# Side-chain changes in a nanobody against a Thermoprotei toxin

A surface that mixes hydrocarbon with charge sets a binder two tasks at once. Nonpolar side chains must be covered closely enough to displace water, while any polar group buried along with them needs a new partner. The largely helical site considered here is such a surface. It belongs to the cytotoxic translational repressor of a toxin-antitoxin stability system from Thermoprotei, and the binder is a nanobody (VHH).

Target sequence: MTSSNEFKHKVEIPKRFIRSFKSLSEEMKQRVMEKIQELSMKQITGKPLKGKFKDFKRIRVGKYRLIYSDKEPCRIYLYDIKLRETAYR

Starting nanobody: EVQLLESGGGLVQPGGSLRLSCAASGFFWNTFHPSWVRQAPGKGPEWVSGIMDDGQLIYYADSVKGRFTISRDNSKNTLYLQMNSLRAEDTAVYYCARRRHFNTSASEDYRGQGTLVTVSS

Residues are numbered sequentially along each chain, without an antibody numbering scheme. At the start, the nanobody's CDR2 loop lies against target residues Val11, Ile13, Phe21 and Met33 and their polar neighbours Lys8, Glu26, Lys29 and Gln30, while CDR1 reaches the target's Lys8 and Gln37. Every structure here is computed, as is every verdict on whether a change strengthens, weakens or maintains binding. Each trial alters the working design, meaning the best nanobody so far, and is compared with it.

1. F27H replaces a CDR1 phenylalanine that has no stable contact with the target. Predicted binding is improved, and His27 enters the working design. The histidine makes no lasting contact either, but the nanobody shifts on the site. Its Met52 trades target Ile13 for Met33, its Gln56 meets target Ile18, and its Thr31 and His33 lose their hydrogen bonds to target Gln37. The benefit is presumably indirect, perhaps arising from the shape of CDR1.

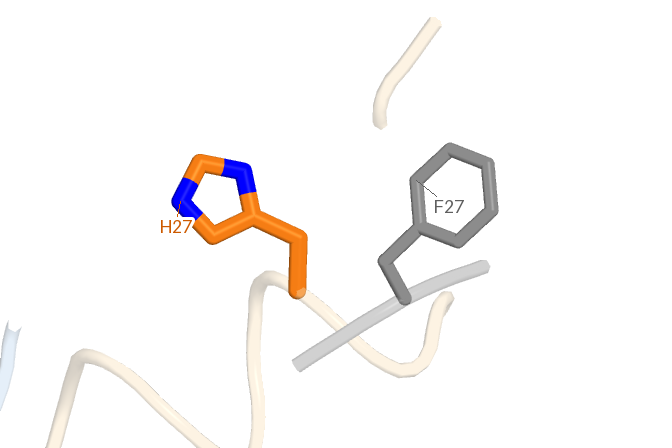
F27H is shown with the old side chain gray and the new one orange; target residues, blue in these close-ups, are too distant to be drawn. Throughout, dashed lines are the polar contacts of just the one model drawn; the discussion ignores those that don't recur across predictions.

2. L57K puts lysine in place of a CDR2 leucine that rests against target Ile13, Phe21 and Met33. Predicted affinity falls sharply, and Leu57 stays. The variant cannot be placed reliably on the target, so its contacts are unknown. A likely cause is the cost of stripping water from a charged amino group among nonpolar side chains that offer nothing in return.

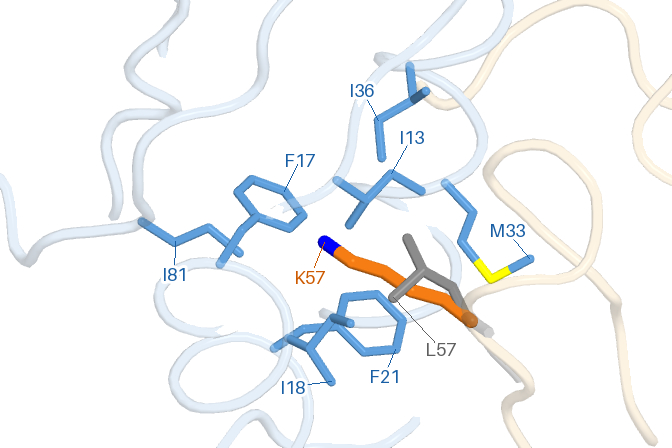
L57K is laid onto the earlier pose, among target residues including Ile13, Phe17, Phe21 and Met33.

3. N103S shortens a CDR3 asparagine that makes no persistent contact with the target. Predicted binding is essentially unchanged, and the change is not kept. Serine is equally unengaged, so these small polar side chains seem interchangeable here.

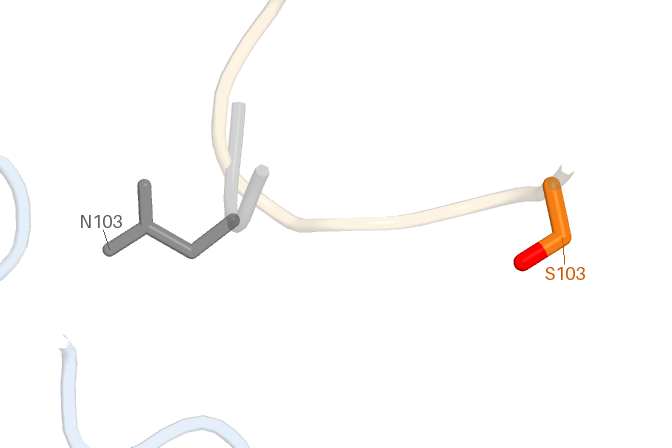
N103S is shown in the variant's pose, with no target residue near enough to draw.

4. H101R alters a CDR3 histidine that lies against target Glu34 and forms a hydrogen bond with it. Predicted affinity stays about level, and the working design retains histidine. Although arginine could in principle pair with the glutamate, it settles against target Gln43. One modest contact appears to substitute for another.

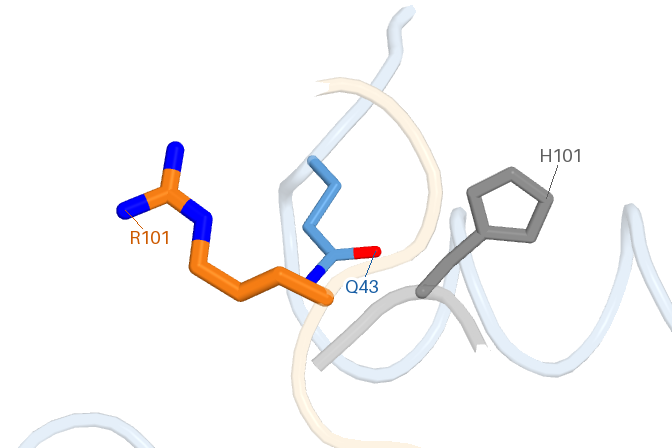
H101R is shown beside target Gln43.

5. N103H returns to the unengaged CDR3 asparagine, this time with an imidazole ring. The change is predicted to improve binding and is carried forward. His103 has no consistent target partner, but contacts appear elsewhere: nanobody His33 and Tyr59 form hydrogen bonds to target Gln37 and Gln30, respectively, and nanobody Arg99 forms a salt bridge with target Glu34. The ring may favor a loop arrangement that the smaller asparagine and serine do not.

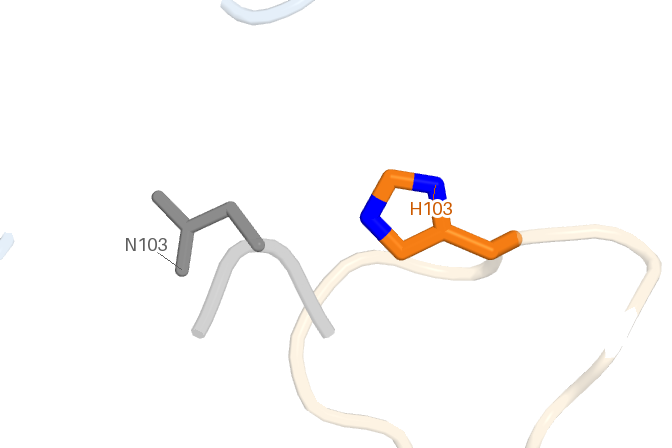
N103H is shown in the variant's pose, without any target residue in drawing range.

6. D54T and I58Y change CDR2 together. Asp54 grazes target Ile13, while Ile58 lightly touches target Phe21, Glu26, Lys29 and Met33. Predicted affinity rises, and both changes join the working design. Thr54 has no regular contact, and Tyr58 skims target Phe21, Lys22, Lys29 and Met33. Hydrogen bonds from the nanobody's His33 backbone to target Gln37 and from its Tyr59 to target Gln30 are lost. A broad ring may cover this edge of the nonpolar patch better, but the contacts do not clearly explain the gain, and neither change can be credited alone.

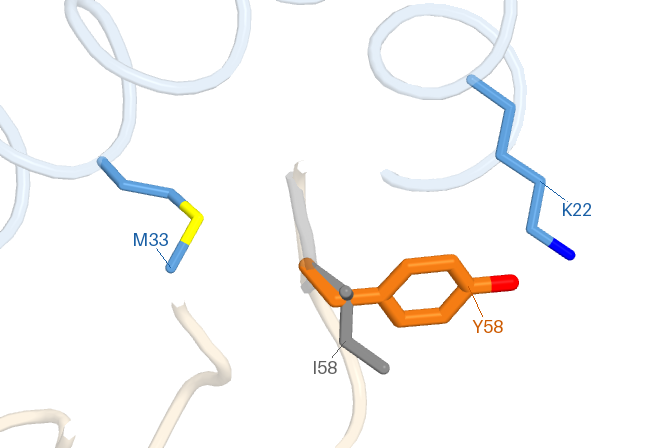
I58Y is shown with target Lys22 and Met33.

7. D53T and Y58A replace the CDR2 aspartate that forms a salt bridge with target Lys8 and the tyrosine at the edge of the patch. The pair is strongly disfavored by the calculation and is dropped. Thr53 finds no steady partner, and Ala58 only brushes target Phe21 and Lys29. Nanobody Gln56 moves from target Ile13 to Ile18, and nanobody Arg99 loses its bridge to target Glu34. Removing the charge and removing the ring could both contribute, in unknown shares.

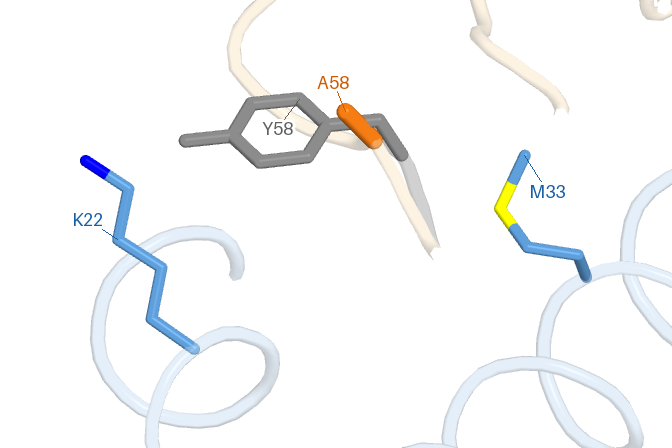
Y58A is shown near target Lys22 and Met33.

8. T31Y and F32T in effect move an aromatic ring one place along CDR1. Thr31 has glancing contact with target Glu6 and Lys8, and Phe32 with target Glu6 and Gln37. Predicted binding is about the same, so neither change is adopted. Each new residue just reaches target Lys8. These positions probably bury too little surface for the placement of the ring to matter much.

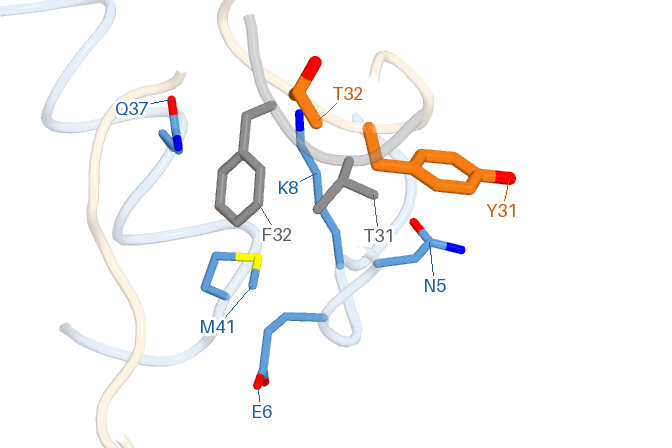
T31Y and F32T are shown with target Asn5, Glu6, Lys8, Gln37 and Met41.

9. Y58T changes only the CDR2 tyrosine that skims target Phe21, Lys22, Lys29 and Met33. Predicted affinity decreases, and tyrosine is retained. Threonine keeps faint contact with target Phe21 and Lys29, the pose shifts, and nanobody Arg99 exchanges its salt bridge with target Glu34 for a hydrogen bond to target Gln30. This trial isolates position 58 and shows that light contact need not mean little influence. The large ring may steady an orientation in which CDR3 can reach the glutamate.

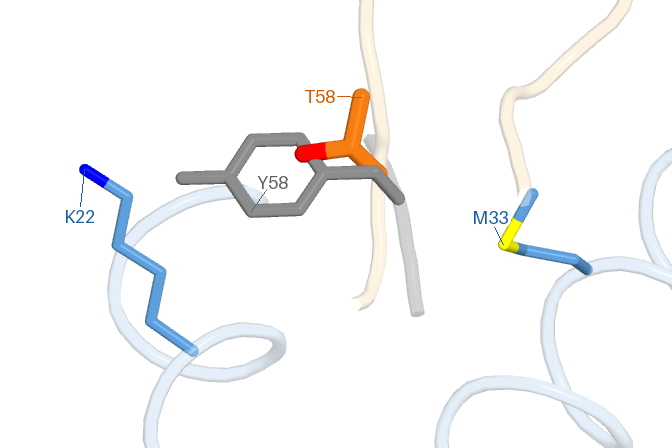
Y58T is shown alongside target Lys22 and Met33.

10. M52S and L57K make two nonpolar CDR2 positions polar. Met52 covers target Val11 and Ile13, and Leu57 covers target Ile13, Phe21 and Met33. Predicted binding is greatly reduced, and the working design stands. No dependable pose emerges. Loss of hydrophobic packing is the probable cause, but L57K alone already carries a large penalty, so this result cannot establish the importance of Met52.

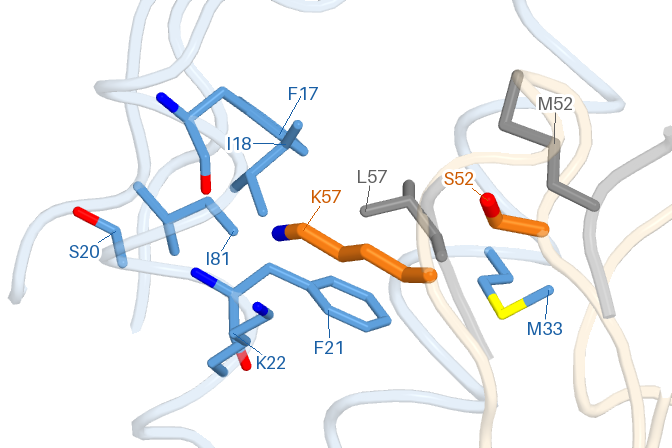
M52S and L57K are laid onto the earlier pose, near target residues including Phe17, Ile18, Phe21 and Met33.

11. N30W enlarges a CDR1 residue with no settled contact, and R100T shortens a CDR3 arginine that grazes target Met41. Predicted affinity is little changed, and the pair is set aside. Trp30 just touches target Glu6, and Thr100 makes a backbone hydrogen bond with target Gln37. Nanobody His33 now bonds to that glutamine through backbone in place of its earlier hydrogen bond. The tryptophan seems to bury little of its surface, and the rearranged bonds bring no evident net gain.

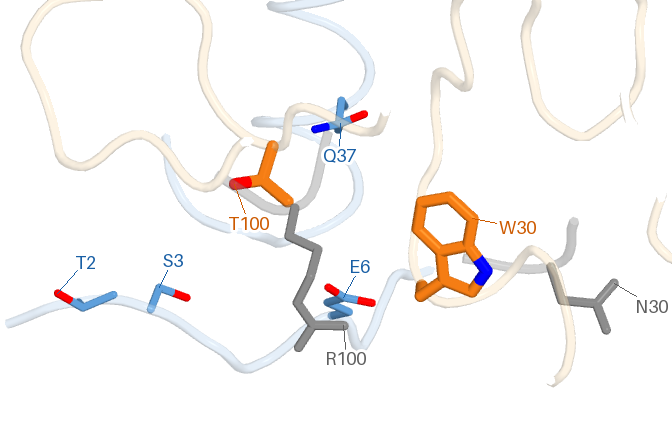
N30W and R100T are shown with target Thr2, Ser3, Glu6 and Gln37.

12. Y58G and F102V remove aromatic rings from CDR2 and CDR3. Tyr58 borders target Phe21, Lys22, Lys29 and Met33, while Phe102 lightly meets target Glu34 and Gln43. The combination is predicted to impair binding severely and is discarded. Gly58 holds no contact, Val102 brushes target Gln30 and Glu34, and the bridge from nanobody Arg99 to target Glu34 disappears. That bridge is also lost in the Ala58 and Thr58 variants, which points toward the missing tyrosine. Glycine may loosen the loop as well, and a contribution from valine cannot be excluded.

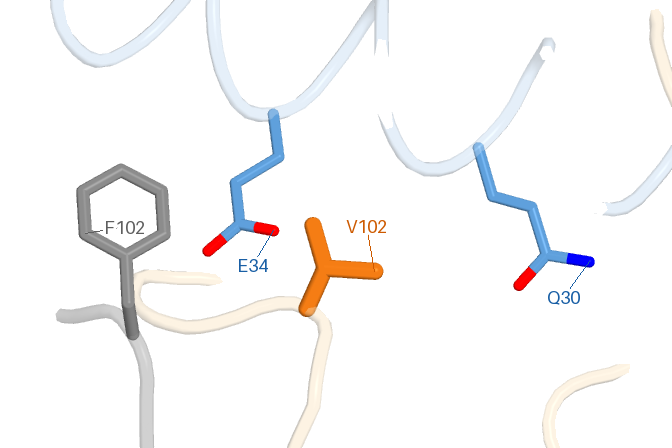
F102V is shown with target Gln30 and Glu34.

13. F102R places a positive charge at the CDR3 position where phenylalanine grazes target Glu34 and Gln43. Predicted binding is effectively unchanged, and Phe102 remains. The arginine finds no lasting partner, although nanobody His33 gains contact with target Glu34 and nanobody Tyr59 regains its hydrogen bond to target Gln30. The ring appears dispensable when arginine replaces it. As in trial 4, putting a base near an acid does not ensure a salt bridge.

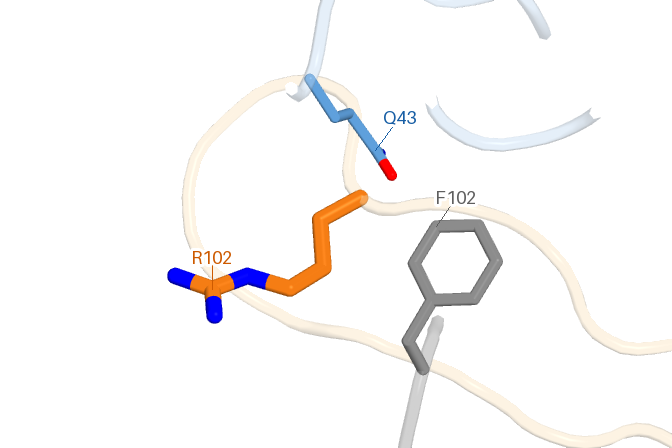
F102R is shown near target Gln43.

14. L57F and H101F introduce phenylalanine into CDR2 and CDR3. Leu57 sits against target Ile13, Phe21 and Met33, whereas His101 no longer has a stable contact in the present working design. Predicted affinity falls steeply, and both changes are rejected. The calculation gives no trustworthy arrangement of the complex. Since position 101 tolerates arginine in trial 4, suspicion rests mainly on position 57, where a rigid ring may not fit the space that leucine fills. The paired changes leave that inference unproven.

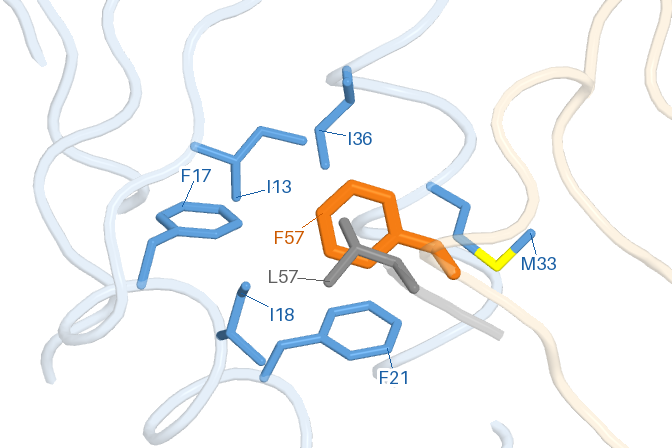
L57F is shown among target Ile13, Phe17, Ile18, Phe21, Met33 and Ile36.

15. L57N exchanges the same leucine, seated on target Ile13, Phe21 and Met33, for a neutral amide of similar shape. The change is heavily disfavored by the calculation, and leucine is kept. The pose is too uncertain for contacts to be assigned. Because asparagine adds neither charge nor bulk, polarity is the likely difficulty: like lysine, it would give up water on a surface with little to offer in hydrogen bonds.

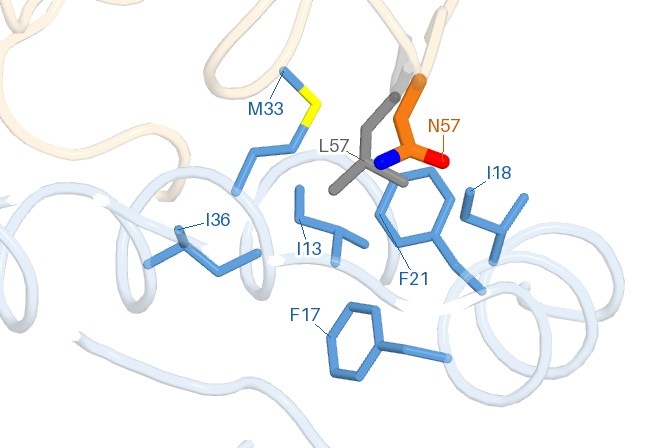
L57N is laid onto the earlier pose, beside target residues including Ile13, Phe21, Met33 and Ile36.

16. H101K and F102N alter adjacent CDR3 residues, the histidine without a regular partner and the phenylalanine in slight contact with target Glu34 and Gln43. Predicted affinity holds roughly steady, and the working design is left as it is. Lys101 lies against target Glu38 and Gln43, while Asn102 makes no persistent contact. These positions are probably exposed enough to accept polar side chains without much gain or cost.

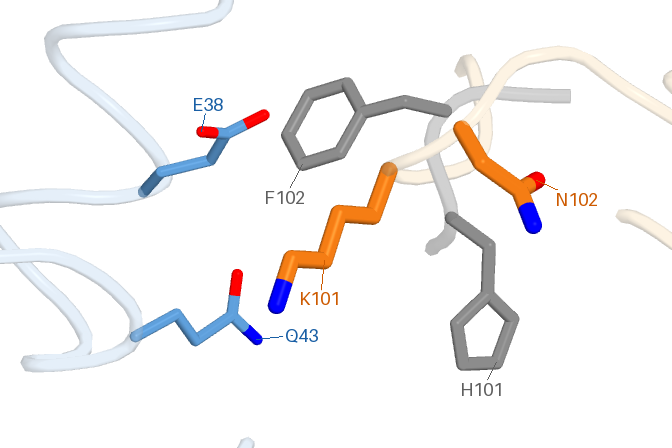
H101K and F102N are shown with target Glu38 and Gln43.

The best design overall is the one from trial 6, carrying F27H, D54T, I58Y and N103H. Its predicted binding is greatly improved over the start, and its interface is modelled with moderate confidence.

Final nanobody: EVQLLESGGGLVQPGGSLRLSCAASGHFWNTFHPSWVRQAPGKGPEWVSGIMDTGQLYYYADSVKGRFTISRDNSKNTLYLQMNSLRAEDTAVYYCARRRHFHTSASEDYRGQGTLVTVSS

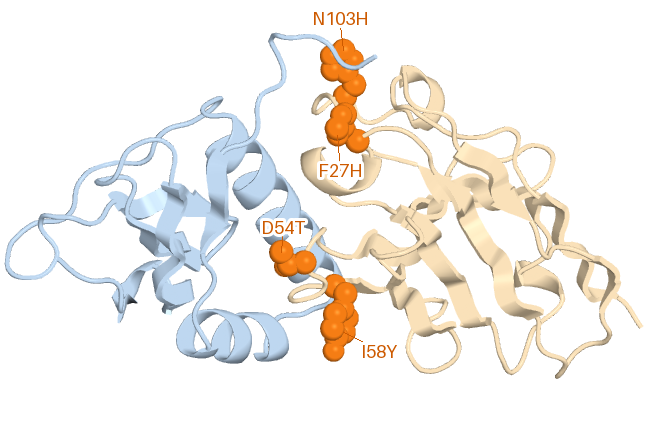
The final complex is shown with the target pale blue, the nanobody pale orange and the side chains that differ from the start as orange spheres.

The predictions favor a binder whose CDR2 covers the target's nonpolar patch with well-fitted side chains. The clearest preference is for leucine at nanobody position 57, against target Ile13, Phe21 and Met33, with the large ring of Tyr58 beside it. Nanobody Met52 extends the cover to target Val11, and nanobody Tyr59 lies over target Lys29, Gln30 and Met33, although neither is tested alone.

Around this centre, the favored model pairs nanobody Asp53 with target Lys8, nanobody Arg99 with target Glu34, and framework Lys65 with target Glu26. Hydrogen bonds join the nanobody's His33 to target Gln37, its Gln56 to the backbone of target Ile13, and its Tyr60 backbone to target Glu26. Histidines at nanobody positions 27 and 103 are also favored, apparently for indirect reasons, while the changes tried at 30 to 32 and 100 to 102 bring no clear gain. The calculations argue against a charged or polar residue at position 57 and a small one at 58. On the weaker evidence of paired changes, they also discourage an aromatic ring at 57 and removal of the acid at 53.